The target is an NTP pyrophosphohydrolase MazG putative catalytic core domain-containing protein from Actinomycetes.

Target sequence: MTDDSTWETVERLKQWLDDNDGLALEMAPVMRLLKLQEEIGEAAQATMGALGANPRKGKSHTWEDAEAEVCDVILSGMVLLATLTPHAAKRFEERLGIIAERSLVANP

Starting minibinder sequence: GRMKKKVRKLFAKLRKHFTTPKEQKVLQEVAEEALEMAEDPDTNFLEIPERVFRKLVKAVFEKWEIAAKIVLEILAEQ

Folding the sequences together gives this model.
Amino acid sequence: MTDDSTWETVERLKQWLDDNDGLALEMAPVMRLLKLQEEIGEAAQATMGALGANPRKGKSHTWEDAEAEVCDVILSGMVLLATLTPHAAKRFEERLGIIAERSLVANP
Amino acid sequence: GRMKKKVRKLFAKLRKHFTTPKEQKVLQEVAEEALEMAEDPDTNFLEIPERVFRKLVKAVFEKWEIAAKIVLEILAEQ
């Protein structure tokens, strides 16, 4: 589903973080999970801003801002998976297959 | 539910495990920063657990597992 060049780039980004985070590698899963949660907060703020749903701020964001934050959420999740396993692309494909079978085949 | 309440609850739990004078000084410094972040109405409140964890483990590496446990417990209560 996701092509090999995407997961190759994710692996390079994960390695860059390993080399530059300044934290021991054993802490990386926790750090990257917390980063993923922070990105979800950014996506929520961008969505609220695009809707104009914060009466103090009004329409502070565009839907393009929200799309960028969702991309950051997706990337952060991929980096976390690559931190948990050297087989991230394969594990993602296996999990996608399970979810697709459950939702698209067994419960259409 | 106010962000300040969650920050105070987080540090109340951390204080039980970070008990030496050096550890207490680190907790006080990180708590002051976290409360300042919680005061800013533009703060992404999910940034606070990441900032707290990063600063605590840089200062008190040997307790990174307990810091992780407490930070993750607070997040799981949402």

All structures and binding outcomes here are computational predictions, and none has been measured.

## Candidate 1: position 41

Glycine in place of the binder's Pro41 is a predicted regression from the starting design, our first incumbent. The proline sits in a loop and rests against target Arg56, whereas the mutant cannot be placed reliably on the target. Glycine removes the ring and probably loosens the loop as well.

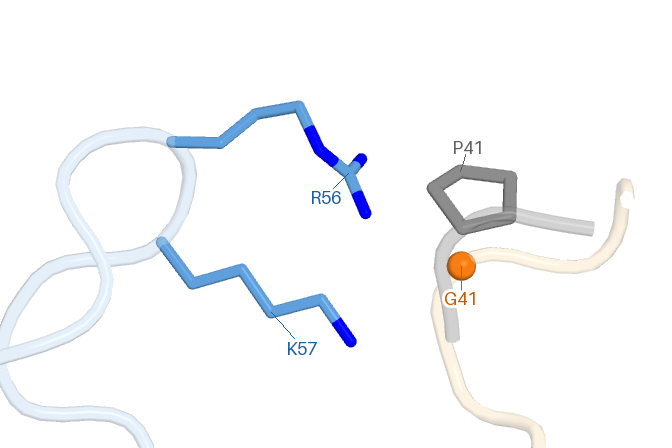
Glycine in place of Pro41 near target Arg56 and Lys57, with the old side chain gray, the new residue orange and the target's residues blue. These views use one predicted model apiece and draw its polar contacts as dashes; the discussion ignores those that don't recur across predictions.

## Candidate 2: positions 42 and 64

Glutamate in place of Asp42, together with lysine in place of Trp64, is expected to hinder binding. In the incumbent's loop, Asp42 forms salt bridges with target Arg56 and Lys57, while Trp64 on helix 4 lies against target Glu26 and Met27. The double mutant has no dependable pose, and neither mutation can be blamed separately.

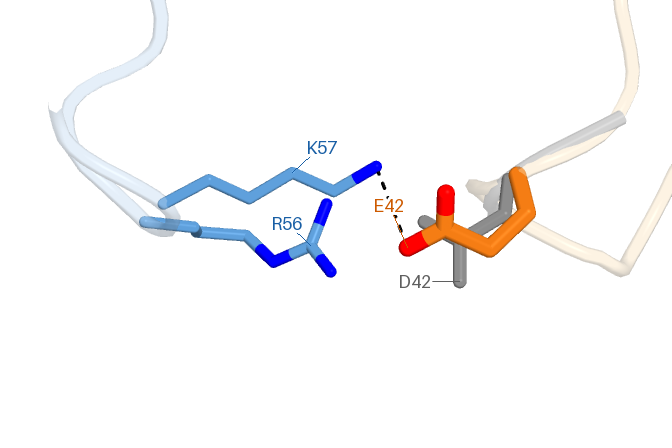
Glutamate in place of Asp42, with target Arg56 and Lys57.

## Candidate 3: position 50

Per the model, methionine in place of Glu50 probably impairs recognition of the target. This helix 3 glutamate touches target Met31 and Leu34 and sits near the like charge of target Glu38, so a neutral, hydrophobic replacement looks reasonable. Yet the mutant's placement is uncertain, and the contacts do not explain the loss.

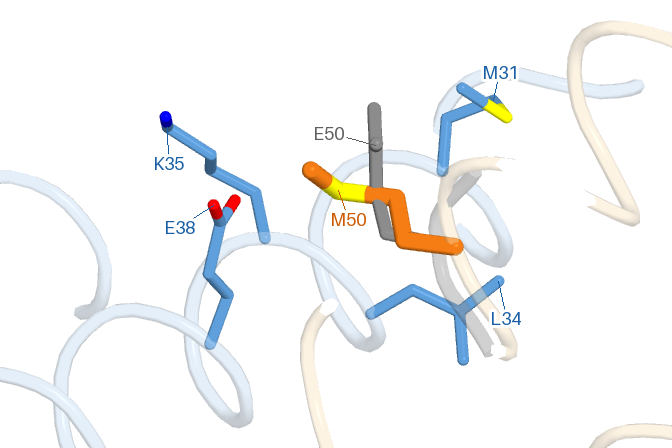
Methionine in place of Glu50, with target Met31, Leu34, Lys35 and Glu38.

## Candidate 4: positions 54 and 75

The variant with methionine in place of both Arg54 and Leu75 is predicted to bind more weakly than the incumbent. Arg54 on helix 3 leans on target Met31, and Leu75 on helix 4 only grazes target Leu34 and Gln37. No trustworthy complex emerges, and either mutation could be responsible.

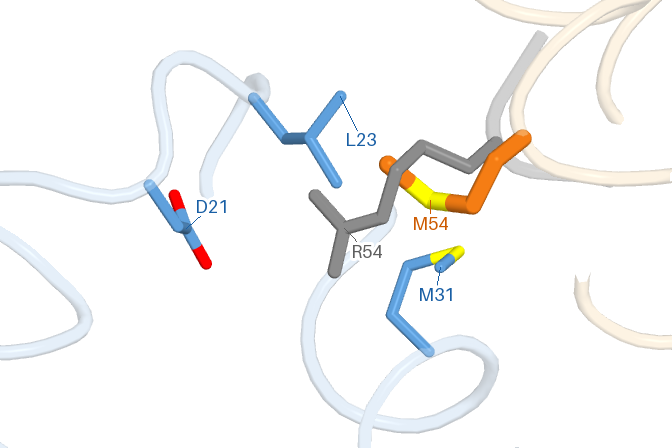
Methionine in place of Arg54, with target Asp21, Leu23 and Met31.

## Candidate 5: position 68

Methionine in place of Ala68 is a computed step back from the incumbent. The alanine's methyl group, on helix 4, meets target Val30. A longer side chain may crowd that spot, though the mutant's pose is too uncertain to show it.

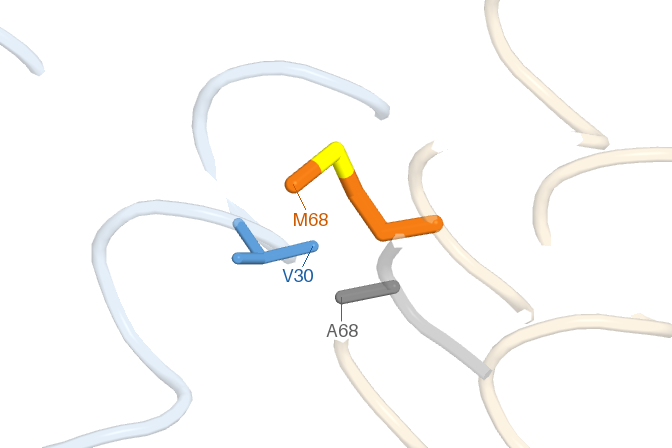
Methionine in place of Ala68, with target Val30.

## Candidate 6: positions 44 and 53

For this binder, histidine in place of Asn44 with isoleucine in place of Phe53 hinders modelled binding. From the loop, Asn44 hydrogen-bonds to target Glu42 and the backbone of target Glu38. Phe53 on helix 3 covers target Val30, Met31 and Leu34. With a polar contact and a hydrophobic one altered together, and no clear docking arrangement, the cost cannot be apportioned.

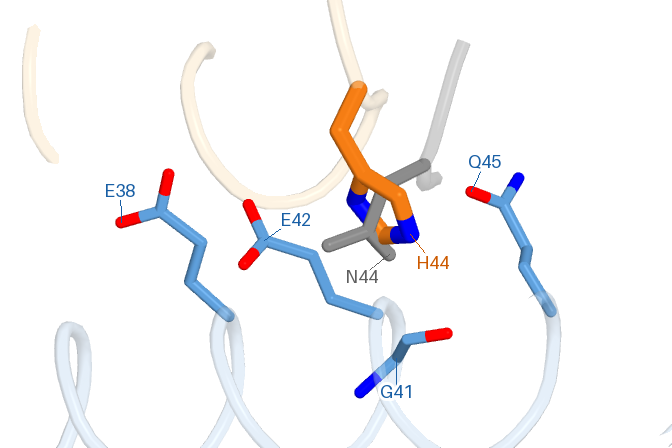
Histidine in place of Asn44, with target Glu38, Gly41, Glu42 and Gln45.

## Candidate 7: positions 47 and 75

Lysine in place of Glu47 with isoleucine in place of Leu75 probably enhances recognition, according to the model. Glu47 on helix 3 holds a negative charge beside target Glu38 and Glu42. Lysine still lies against the former and makes a salt bridge with the latter. Ile75 settles against target Gln37, which leucine only brushes. Elsewhere, binder Asp42 gains packing against target Lys57, and binder Thr43 loses a backbone hydrogen bond to target Gln45.

Turning repulsion into attraction is an appealing explanation, but neither mutation is tested alone. Both are carried forward in the new incumbent.

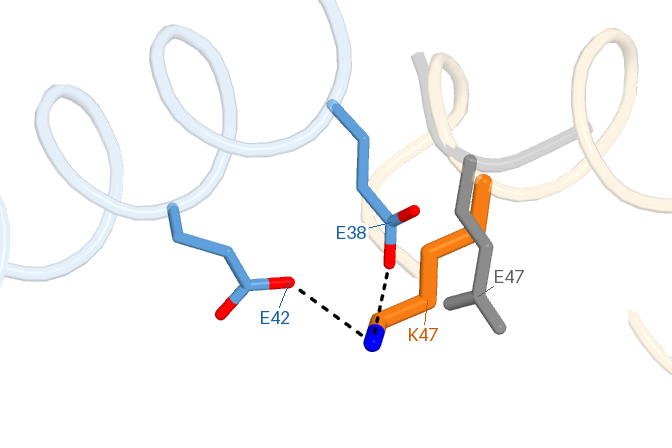
Lysine in place of Glu47, with target Glu38 and Glu42.

## Candidate 8: position 44

With glutamate in place of Asn44, the binder is predicted to be far weaker than the incumbent. Asparagine's amide can donate hydrogen bonds to the target's Glu38 backbone and Glu42. A carboxylate cannot, and it brings negative charge to an acidic patch, which may be why no convincing pose is found.

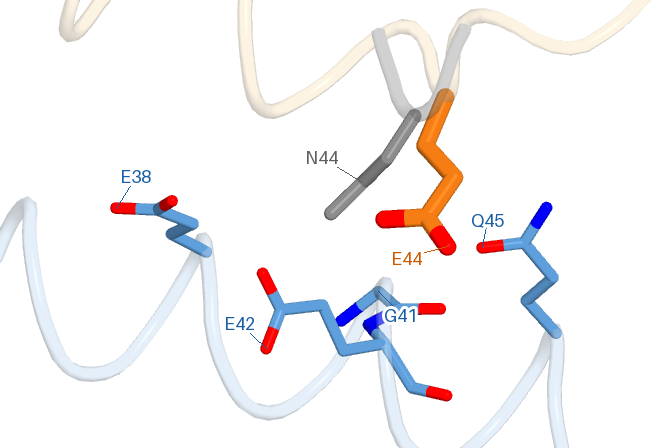
Glutamate in place of Asn44, with target Glu38, Gly41, Glu42 and Gln45.

## Candidate 9: position 61

Proline in place of Phe61 is a predicted improvement on the incumbent. In the loop between helices 3 and 4, phenylalanine contacts target Ala24 and Met27, whereas proline scarcely reaches that methionine. Binder Asn44 gains packing against target Glu42, and binder Trp64 loses a hydrogen bond to target Glu26. These contacts do not readily explain the gain; proline may instead steady the turn. The mutation is kept.

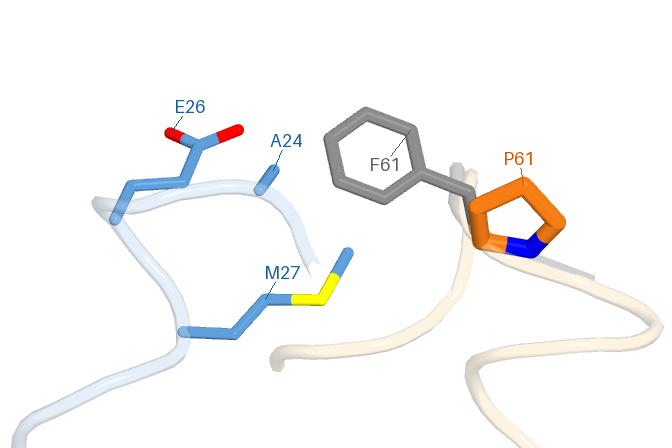
Proline in place of Phe61, with target Ala24, Glu26 and Met27.

## Candidate 10: position 53

Glutamate in place of Phe53 is expected to hinder binding severely. The aromatic ring lies across the target's hydrophobic patch of Val30, Met31 and Leu34, and the mutant has no well-defined position on the target. Losing that packing while asking a nonpolar surface to bury a charge is the likely cause.

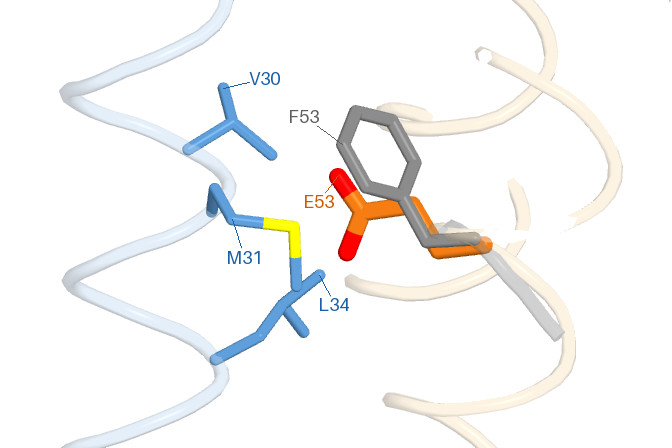
Glutamate in place of Phe53, with the variant laid onto the earlier design's pose beside target Val30, Met31 and Leu34.

## Candidate 11: position 44

Per the model, threonine in place of Asn44 probably impairs recognition greatly. Threonine touches target Gly41 and Gln45, but the hydrogen bonds to the target's Glu38 backbone and Glu42 are gone. Being small and polar is apparently not enough, and the site seems to need the reach and geometry of asparagine's amide.

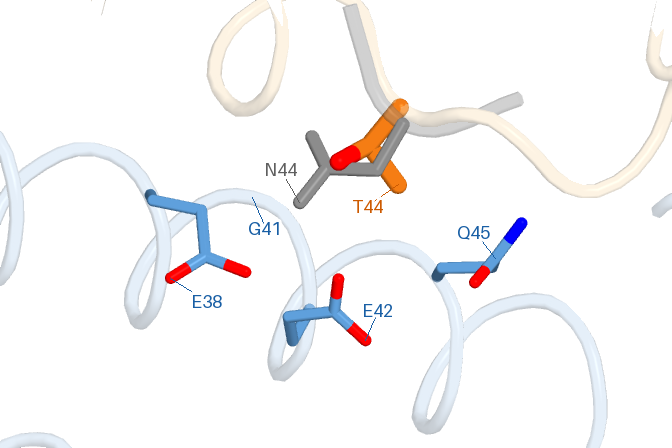
Threonine in place of Asn44, with target Glu38, Gly41, Glu42 and Gln45.

## Candidate 12: position 42

The variant with proline in place of Asp42 is computed to bind far more weakly than the incumbent. Aspartate makes salt bridges with target Arg56 and Lys57, a hydrogen bond to target Asn54 and a backbone hydrogen bond to target Gln45. Proline holds no consistent contact.

Its neighbours suffer too: binder Pro41 leaves target Arg56, and binder Asn44 loses the target's Gly41 and Glu38 backbone, suggesting a displaced loop. New hydrogen bonds from the binder's Leu46 and Trp64 to target Gln37 and Glu26, respectively, do not compensate.

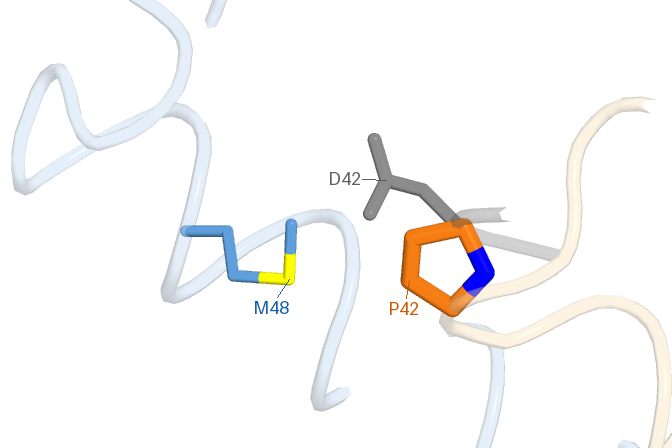
Proline in place of Asp42, with the old binder laid onto the new pose beside target Met48.

## Candidate 13: positions 42 and 61

Threonine in place of Asp42 with alanine in place of Pro61 is a large predicted regression. Thr42 keeps the backbone hydrogen bond to target Gln45 but gives up target Asn54, Arg56 and Lys57. Ala61, like proline, only skims target Met27. The contacts point toward the lost salt bridges, although an effect of alanine on the turn cannot be separated out.

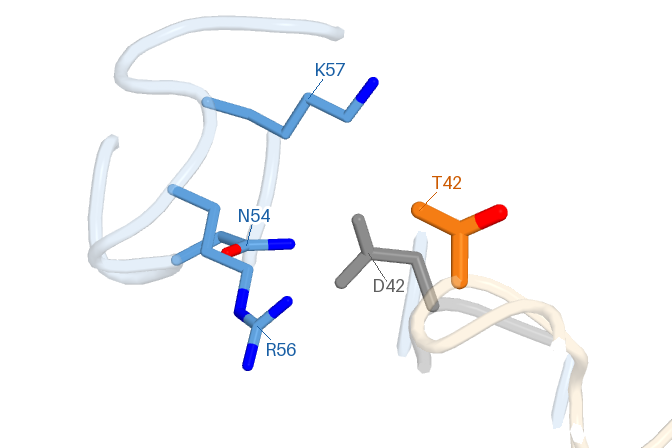
Threonine in place of Asp42, with target Asn54, Arg56 and Lys57.

## Candidate 14: position 42

Glutamate in place of Asp42, this time alone, hinders predicted binding. The hydrogen bonds to target Gln45 and Asn54 survive, but the salt bridges with target Arg56 and Lys57 do not. Binder Pro41 and Asn44 also lose packing against target Arg56 and Glu42, respectively. Since the charge is unchanged, the extra methylene probably puts the carboxylate out of position.

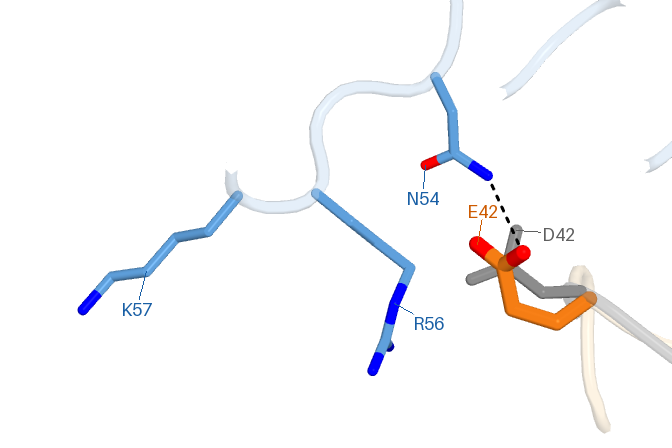
Glutamate in place of Asp42, with target Asn54, Arg56 and Lys57.

## Candidate 15: position 46

Glycine in place of Leu46 probably enhances recognition in the model. Leucine, on helix 3, meets target Gln37 through packing, whereas glycine makes a backbone hydrogen bond to it. Binder Leu72 also comes to rest on target Val30. Glycine usually costs a helix some stability, but here removing the side chain may let the two proteins sit closer. This candidate becomes the incumbent.

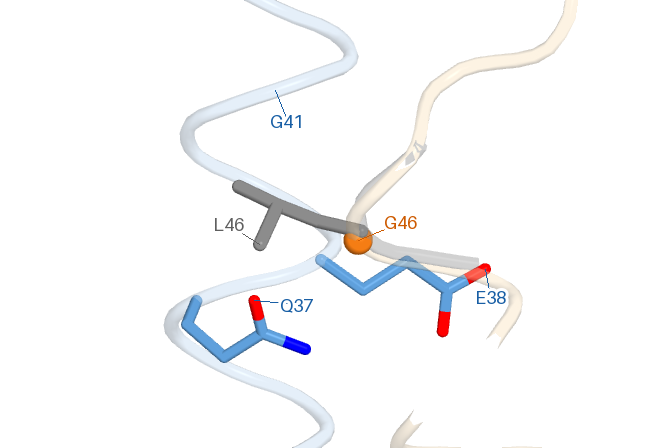
Glycine in place of Leu46, with target Gln37, Glu38 and Gly41.

## Candidate 16: position 54

The variant with tyrosine in place of Arg54 is about level with the incumbent in predicted binding. Tyrosine keeps the contact with target Met31 and adds target Leu23. Binder Glu50 gains packing against target Lys35 and Glu38, while binder Asp42 loses its packing against target Lys57. The gains and losses may simply offset one another, and Arg54 stays.

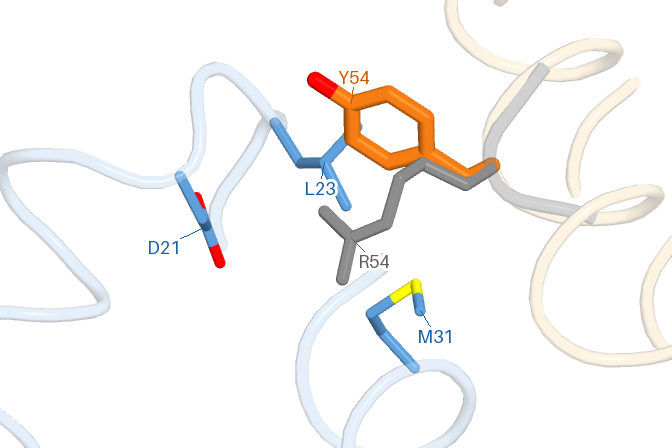
Tyrosine in place of Arg54, with target Asp21, Leu23 and Met31.

## Candidate 17: position 42

Tryptophan in place of Asp42 is computed to fall far behind the incumbent. The indole spreads over target Gln45, Met48 and Asn54, and the backbone hydrogen bond to that glutamine remains, but the salt bridges disappear. Binder Pro41 loses its hold on target Arg56, and binder Asn44 its hydrogen bond to the target's Glu38 backbone. Added packing, including binder Phe45 against target Gly41, seems a poor substitute for this polar network.

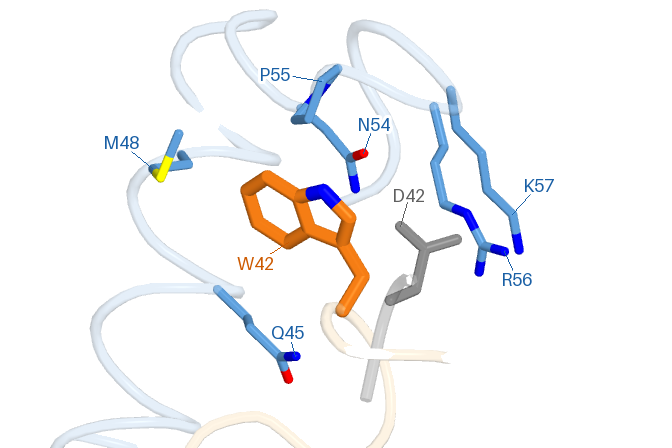
Tryptophan in place of Asp42, with target Gln45, Met48, Asn54, Pro55, Arg56 and Lys57.

## The final design

The best design overall is candidate 15, whose predicted binding is far better than the starting design's and whose interface is modelled with confidence. It carries glycine in place of Leu46, lysine in place of Glu47, proline in place of Phe61 and isoleucine in place of Leu75.

Final sequence: GRMKKKVRKLFAKLRKHFTTPKEQKVLQEVAEEALEMAEDPDTNFGKIPERVFRKLVKAVPEKWEIAAKIVLEIIAEQ

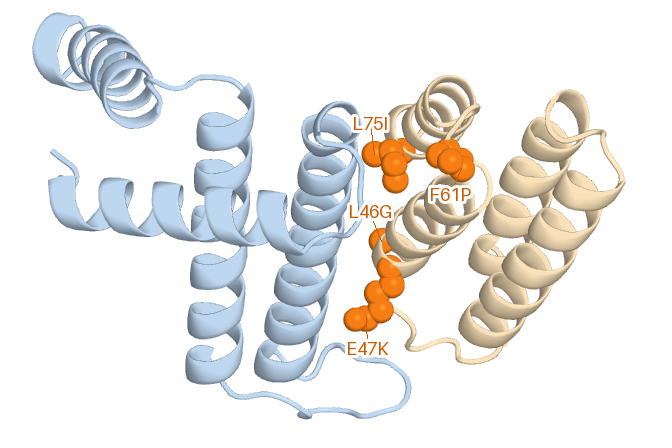
The whole final complex, with the target pale blue, the binder pale orange and the side chains that differ from the start as orange spheres.

## What this target wants from a binder

The predictions favor a precisely fitted polar loop on the binder. Pro41 rests on target Arg56, Asp42 pairs with target Arg56 and Lys57, and Asn44 hydrogen-bonds to the target's Glu42 and Glu38 backbone. Every replacement tried in this stretch fares worse, even the conservative exchange of aspartate for glutamate.

On helix 3, they favor glycine at 46, where the backbone can approach target Gln37, and an aromatic ring at 53 over target Val30, Met31 and Leu34. Lysine at 47, facing target Glu38 and Glu42, and isoleucine at 75 on helix 4, against target Gln37, are supported as a pair. Proline is preferred to phenylalanine at 61 despite making little contact, and position 54 accepts arginine or tyrosine. The binder's Val57, Trp64, Ala68, Val71 and Leu72 complete a nonpolar face against target Met27, Val30 and Leu34.

The predictions argue against a carboxylate at 44 or 53, methionine at 50 or 68, and any trade of the salt bridges at 42 for extra bulk.